# Reading an antibody interface with acyl carrier protein

Our target is acyl carrier protein, a small protein that carries growing acyl chains between enzymes. The site is mostly helical, with hydrophobic side chains among many acidic ones.

The target sequence: MERIAAWLHEKNPGLDGPIDVDEDLIEARLIDSMDFLEFIDLLEEISGDSIDLQDVTIDDFRTLGRVERRFLTAPGTAAAPAAAG

The starting antibody Fv: VH: EVQLVQSGAEVKKPGASVKVSCKASGYTLTKYWTHWVRQAPGQGLEWIGGIFSARGTTKYRQKFQGRVTMTADTSTSTVYMELSSLRSEDTAVYYCARYQINVDPDSIYFYLDVWGQGTLVTVSS VL: DVQVTQSPSSLSASVGDRVTITCRSSQSLTDNPASEGLSWYLHKPGKAPQLLIYEVSNRASGVPDRFSGSGSGTDFTLTISSLQPEDFATYYCMQTGYYPLTFGQGTKVEIK

In silico complex, binder last:
């Protein structure tokens, strides 16, 4: 998550402070078409997994919370979901 | 102006390798995938693979896996495709093309918007 | 692999005719969560392919309005409402919803 926030600040130099986990990154233009493939590449690097475009929608990238849940919070990171609280 | 300019025609013998260059101008190469497509005589268009220039990430069609290598030199804004162990059926015009993305609040779209002029590779004994 | 099949393989028509080319995908492109990734290209001998239509129905910049695209799921159509002499070419559809990227086999349009 820290690497994603750093990348967003790099692409948006006027952005101050922490990015709200529920802020709409697409509507706020924090990620645009020119940078989107770079964003996907970053997520693949962090997660260690390939992202197949057949498995995603734009809503998977809409907020930091959605990105974390969809791509970065695999249960136990390499195992089936634990019975989490 | 966005352009892709490819290297000139090549004549090769079976078993040799060929390396085709594709120089981009008018845009930032590292923000895009570049794909390679070929057309053999009398045939349709066939996708070979692509490279994301920022990290050198590649995706190859399985039939070319092990014979094709794509690389990028971001300092010269140039992508390369090398095809080894050439056969006569590899005779084709090879194109590079920019893989454009359009992102809007509802969807993500992909298409090949700018194409190089093509490079004829002839493989003959 | 997703196969894309065009119909017809070739046709002859006169200037001013309405031409329809169909493209059928072996797998629904609507089931792709990202988008219906189907595009149309024009290819003349000795020239680079040229994008005509992206995202099923959107004309690329500079493409005349006589070209239109439609469809969803597995069935897609390119229509040329009034064929012009410069429209003599081979037309390809391409799907981008699934790797490997695949093209239709092409439709050769000949002017009578």

Everything said here about structure and binding comes from a prediction model, with no laboratory measurement behind it. H: and L: mark the antibody's heavy and light chains, target residues have no prefix, and numbering runs sequentially along each chain.

At the start, CDR-H3 lies against the hydrophobic F36, L37, L53, I58 and F61. CDR-H1 and CDR-H2 also meet L37 and pair positive charges with D35, D41 and E45, while the light chain rests on Q54 and T57.

## 1. Positions H:31, H:101 and H:104

We begin with K to R at position H:31, I to V at position H:101 and D to K at position H:104. Predicted affinity is about the same, so we keep the starting design.

In CDR-H1, H:K31 touches M34 and forms a salt bridge with D35; arginine loses both and sits near the positive K11. In CDR-H3, valine keeps F36 and L37 and adds S33, while H:104 stays peripheral. Losses and gains may cancel.

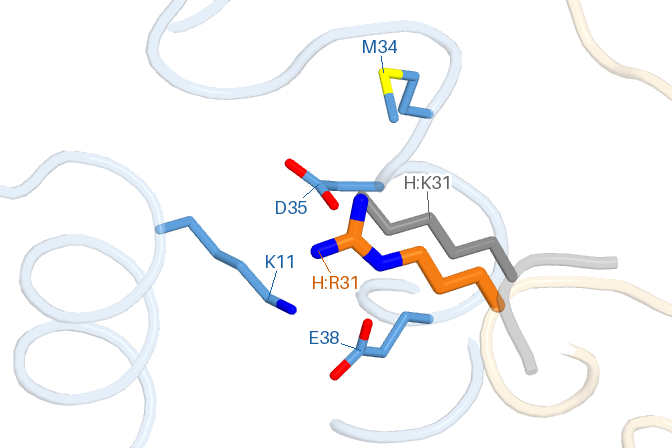
K to R at position H:31 near K11, M34 and D35, with the old side chain gray, the new one orange and target residues blue. Here and below, any dashes link polar atoms that lie close in one sampled model; a bond that most other predictions lack is treated as absent in the text.

## 2. Positions H:105, H:107 and L:97

Next come P to A at position H:105, S to G at position H:107 and G to K at position L:97. Predicted affinity increases, and all three carry forward.

Alanine gives up proline's packing against E27 but keeps the backbone hydrogen bond to R62. H:107 only grazes I58 either way. In CDR-L3, L:K97 gains a backbone hydrogen bond to Q54, while elsewhere H:T57 loses its bond to D41. We cannot credit any single mutation.

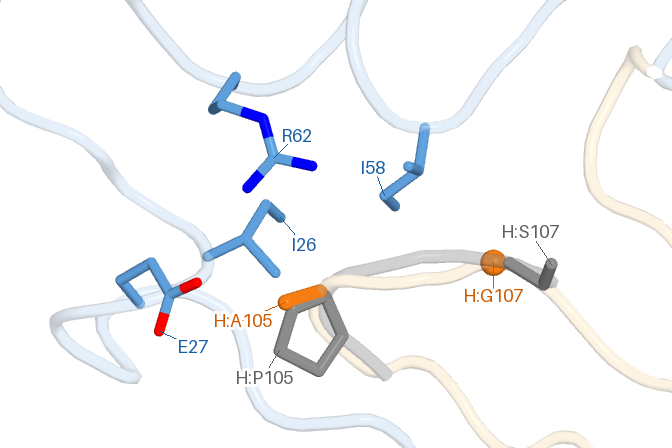
P to A at position H:105 and S to G at position H:107, with E27, I58 and R62.

## 3. Positions H:31 and H:110

With K to H at position H:31 and F to M at position H:110, predicted affinity decreases. Neither is kept.

Histidine, usually uncharged, loses the salt bridge to D35. In CDR-H3, phenylalanine spans L37 and L53, whereas methionine reaches only L53. Either loss could be responsible.

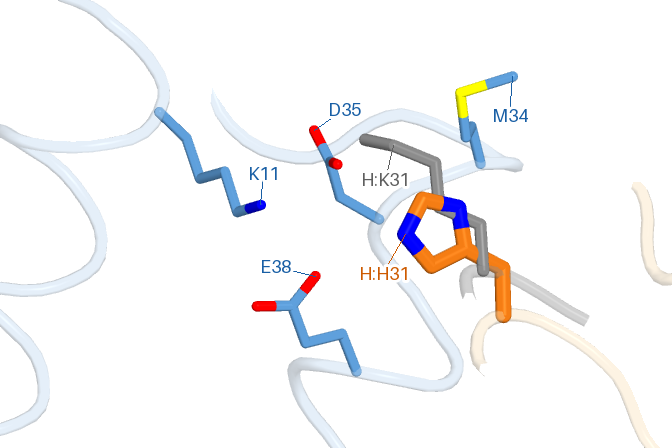
K to H at position H:31, with K11, M34, D35 and E38.

## 4. Position H:52

Now take a single mutation in CDR-H2, F to Y at position H:52. The predicted effect is positive, making this the best design so far.

The ring still lies against L37, but the residue now also contacts D41 and hydrogen-bonds to the backbone of L37. Tyrosine probably suits this boundary because it offers both a hydrophobic face and a polar tip.

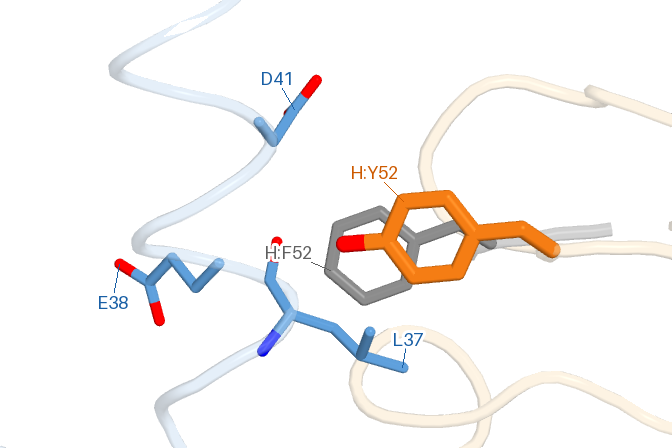
F to Y at position H:52, with L37, E38 and D41.

## 5. Position L:99

In CDR-L3, we have Y to T at position L:99. Predicted affinity is far lower, and tyrosine stays.

Tyrosine only brushes Q54 here, while threonine hydrogen-bonds to it through both backbone and side chain. H:K59 also gains a salt bridge with D52. These apparent gains do not explain the result.

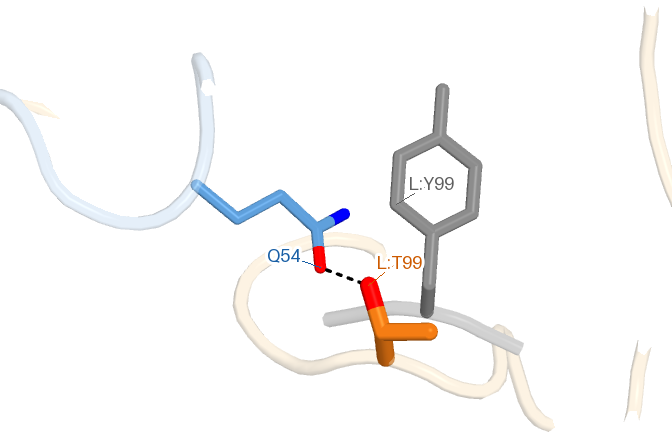
Y to T at position L:99, beside Q54.

## 6. Positions H:55 and H:105

This candidate pairs R to P at position H:55 with A to K at position H:105. The predicted effect is negative, so both are dropped.

In CDR-H2, H:R55 lies against D41 and forms a salt bridge with it; proline makes no lasting contact. H:K105 keeps the backbone bond to R62 and adds packing with E27. The lost arginine contacts or proline's constraint on the loop may outweigh that addition.

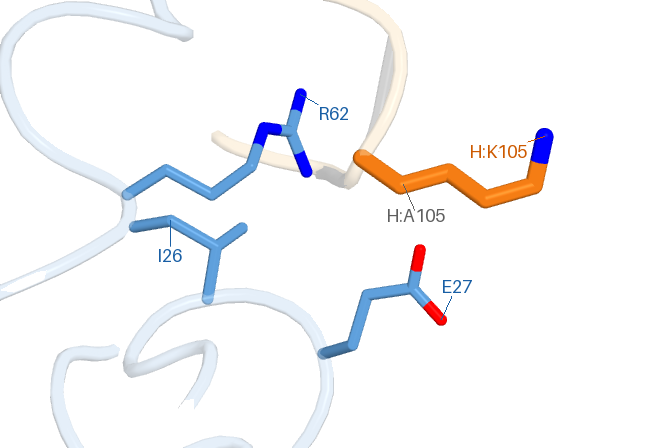
A to K at position H:105, with I26, E27 and R62.

## 7. Positions H:52, H:105 and L:34

Consider Y to F at position H:52, A to P at position H:105 and A to L at position L:34. Predicted affinity decreases sharply, and none is kept.

Proline adds contact with E27, and the CDR-L1 leucine reaches L53, V56 and T57, where alanine has no stable partner. Phenylalanine loses the hydrogen bond to L37. That loss fits candidate 4, but may not account for so large a drop.

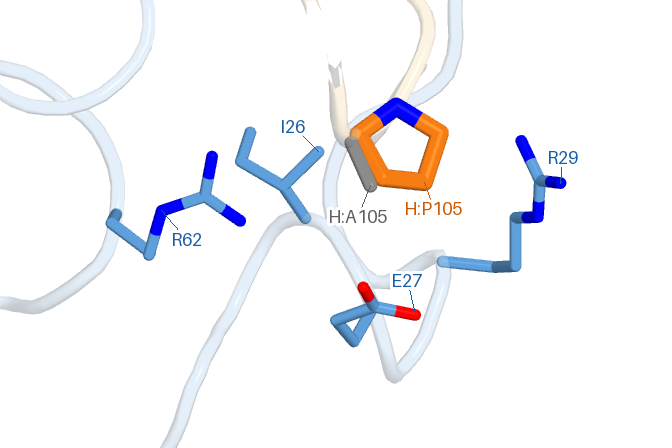
A to P at position H:105, with I26, E27, R29 and R62.

## 8. Position L:97

Here we have a reversal, K to G at position L:97. Predicted affinity is essentially unchanged, and the best design so far retains lysine.

By now lysine only skims Q54, whereas glycine makes a backbone hydrogen bond to it. L:A34 also gains a backbone bond with V56. The lysine side chain seems to contribute little.

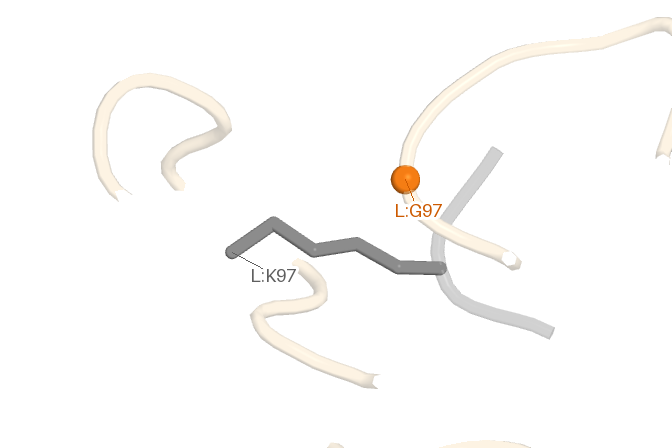
K to G at position L:97, with no target residue close enough to draw.

## 9. Positions H:52, H:101 and H:102

For Y to F at position H:52, I to V at position H:101 and N to L at position H:102, predicted affinity is lower. We set the candidate aside.

Valine preserves the contacts with F36 and L37, and H:102 hardly meets S33 before or after. The clearest change is again the missing hydrogen bond from H:52 to L37, a plausible cause that this combination cannot isolate.

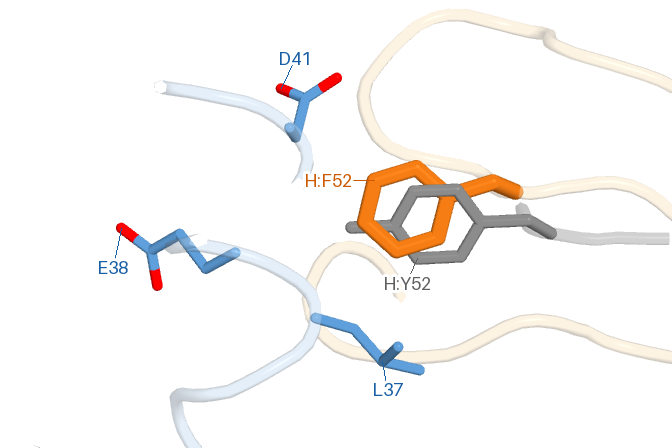
Y to F at position H:52, with L37, E38 and D41.

## 10. Position H:101

What about I to Y at position H:101 alone? The predicted effect is strongly negative, so isoleucine remains.

Isoleucine sits against F36 and L37. With tyrosine, the antibody cannot be placed reliably, leaving no new contacts to interpret. Since the smaller valine preserves this packing, tyrosine may be too bulky or too polar.

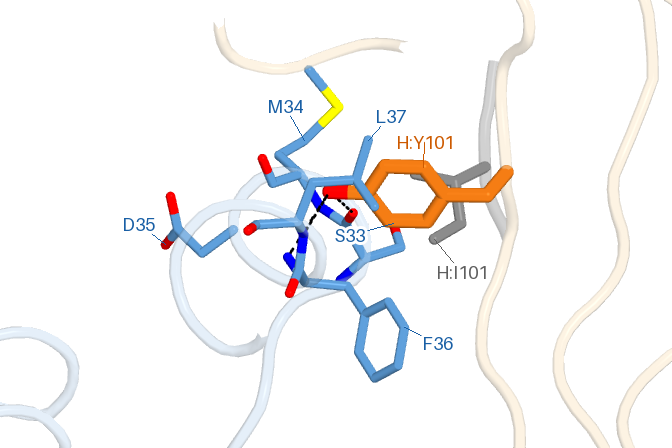
I to Y at position H:101, with S33, F36 and L37.

## 11. Positions H:31, H:55 and L:32

Now combine K to R at position H:31, R to P at position H:55 and N to D at position L:32. Predicted affinity is much lower, and nothing carries forward.

H:31 loses M34 and the D35 salt bridge, while H:55 loses its bridge to D41. In CDR-L1, L:32 gives up a faint contact with T57. Losing both charge pairs probably hurts against this acidic surface, although the mutations' shares are unknown.

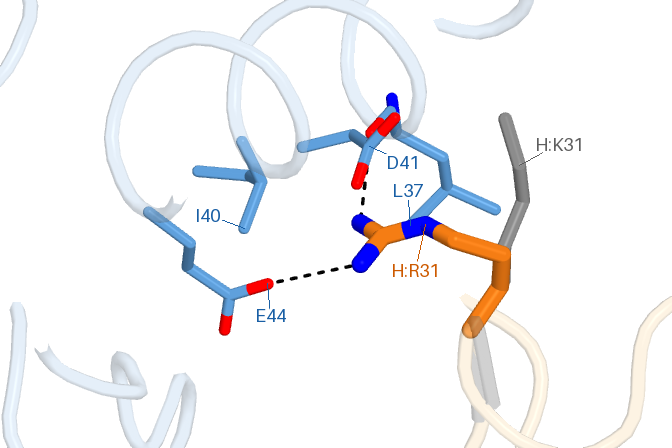
K to R at position H:31, with the old binder laid onto the new pose, near L37, I40, D41 and E44.

## 12. Positions H:102 and H:105

Within CDR-H3, take N to L at position H:102 and A to P at position H:105. Predicted affinity is higher, and both join the best design so far.

Leucine, like asparagine, scarcely reaches S33. Proline retains the backbone bond to R62 and settles against I26 and E27; its ring may also steady the loop. Credit belongs to the pair. Notice that each appears in an earlier, lower-ranking candidate that also removes H:Y52.

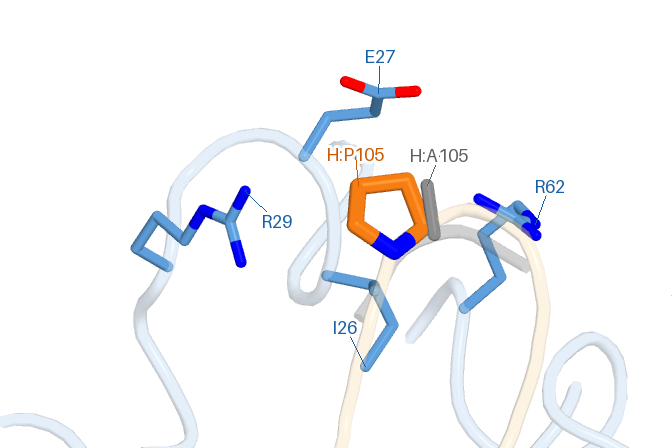
A to P at position H:105, beside I26, E27, R29 and R62.

## 13. Positions H:52, H:103 and H:104

This candidate has Y to M at position H:52, V to W at position H:103 and D to F at position H:104. Predicted affinity decreases greatly, and we keep none.

Beforehand, H:Y52 contacts L37 and now hydrogen-bonds to D41, H:V103 fits against S33 and F36, and H:D104 is peripheral. Afterward, there is no dependable binding arrangement to inspect. Crowding by tryptophan and loss of the tyrosine are both possible causes.

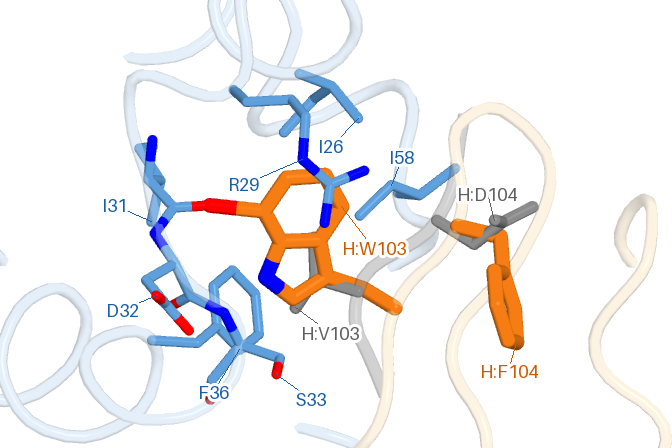
V to W at position H:103 and D to F at position H:104, with I26, S33, F36 and I58.

## 14. Positions H:55, H:59 and L:98

Next are R to Q at position H:55, K to R at position H:59 and Y to V at position L:98. The predicted effect is roughly neutral, so the best design so far stands.

Glutamine stays against D41 but lacks arginine's salt bridges to D41 and E44. H:59 and L:98 remain marginal partners of D52 and Q54, respectively. Set beside the proline candidates, this suggests that packing or loop shape at H:55 matters more than charge.

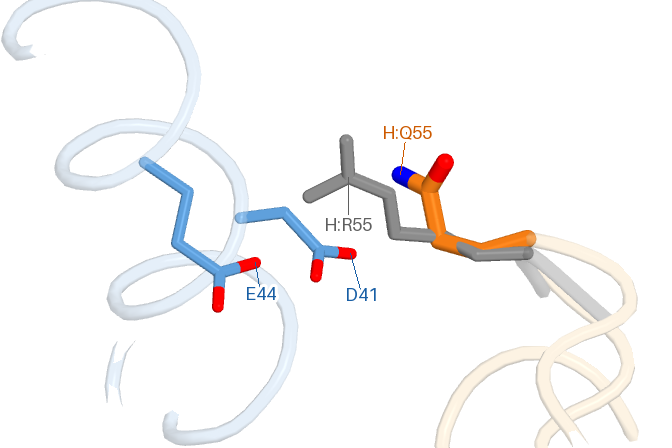
R to Q at position H:55, with D41 and E44.

## 15. Positions H:52, L:97 and L:99

With Y to F at position H:52, K to P at position L:97 and Y to T at position L:99, predicted affinity is far lower. All three are discarded.

In the best design so far, H:Y52 bonds to D41, L:Y99 rests against Q54 and L:K97 just grazes it. The variant's placement is too uncertain to describe. Candidates 4 and 5 already favor both tyrosines, and proline's part is unknown.

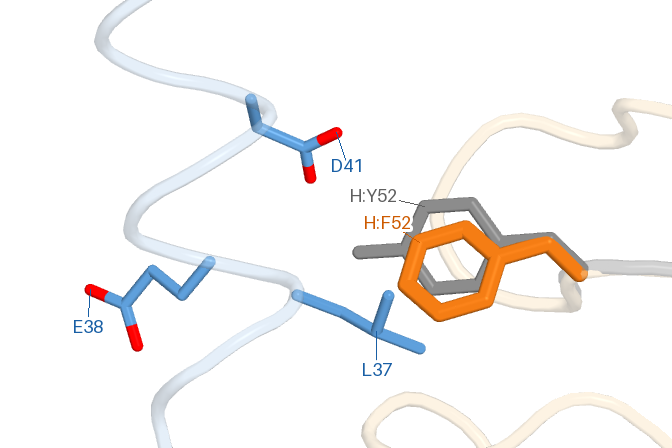
Y to F at position H:52, with the variant laid onto the earlier design's pose, near L37, E38 and D41.

## 16. Position H:52

Now consider Y to K at position H:52. The predicted effect is large and negative, and tyrosine stays.

Lysine still touches L37, and trades tyrosine's packing and hydrogen bond with D41 for salt bridges to D41 and E44. Complementary charge apparently cannot replace the ring and hydroxyl, perhaps because a flexible, charged side chain is costly to immobilize and strip of water.

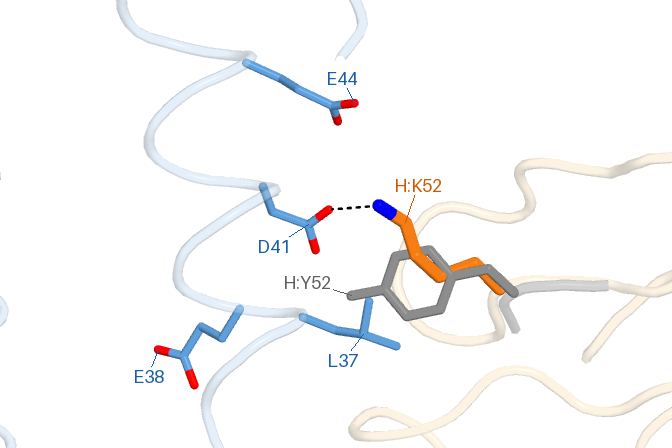
Y to K at position H:52, with L37, E38, D41 and E44.

## What this target wants

The overall best is candidate 12: VH: EVQLVQSGAEVKKPGASVKVSCKASGYTLTKYWTHWVRQAPGQGLEWIGGIYSARGTTKYRQKFQGRVTMTADTSTSTVYMELSSLRSEDTAVYYCARYQILVDPDGIYFYLDVWGQGTLVTVSS VL: DVQVTQSPSSLSASVGDRVTITCRSSQSLTDNPASEGLSWYLHKPGKAPQLLIYEVSNRASGVPDRFSGSGSGTDFTLTISSLQPEDFATYYCMQTKYYPLTFGQGTKVEIK

It differs from the start by F to Y at position H:52, N to L at position H:102, S to G at position H:107 and G to K at position L:97. Its predicted affinity is far higher than the start's, and its modelled interface is moderately confident.

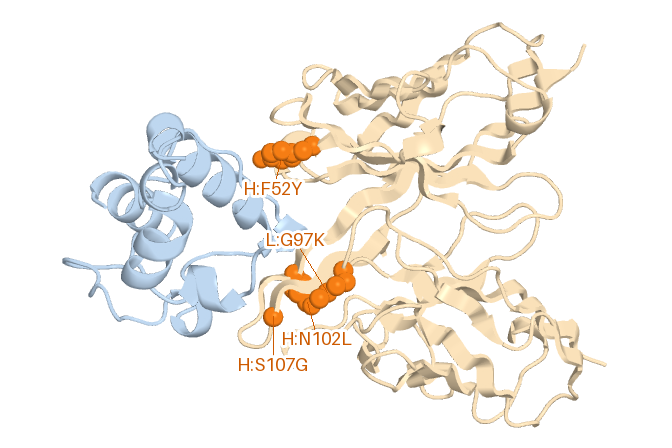
The whole final complex, with the target pale blue, the binder pale orange and side chains that differ from the start as orange spheres.

The predictions favor a hydrophobic CDR-H3, with compact, branched side chains at H:101 and H:103 against F36, H:I108 against F36, I58 and F61, and H:F110 against L53. Proline at H:105, paired with leucine at H:102, extends the contact to I26 and E27.

Around that center, they favor tyrosine at H:52, which shares L37 with H:W33 and reaches D41, and tyrosine at L:99 beside Q54. Lysine at H:31 pairs with D35, while H:55 appears to accept arginine or glutamine against D41.

They disfavor phenylalanine or lysine at H:52, tyrosine at H:101 and threonine at L:99. Proline at H:55 and large aromatics at H:103 and H:104 also look unfavorable, though they appear only in combinations. At this site, an added hydrogen bond or salt bridge does not guarantee higher predicted affinity, especially when it costs a well-placed aromatic ring.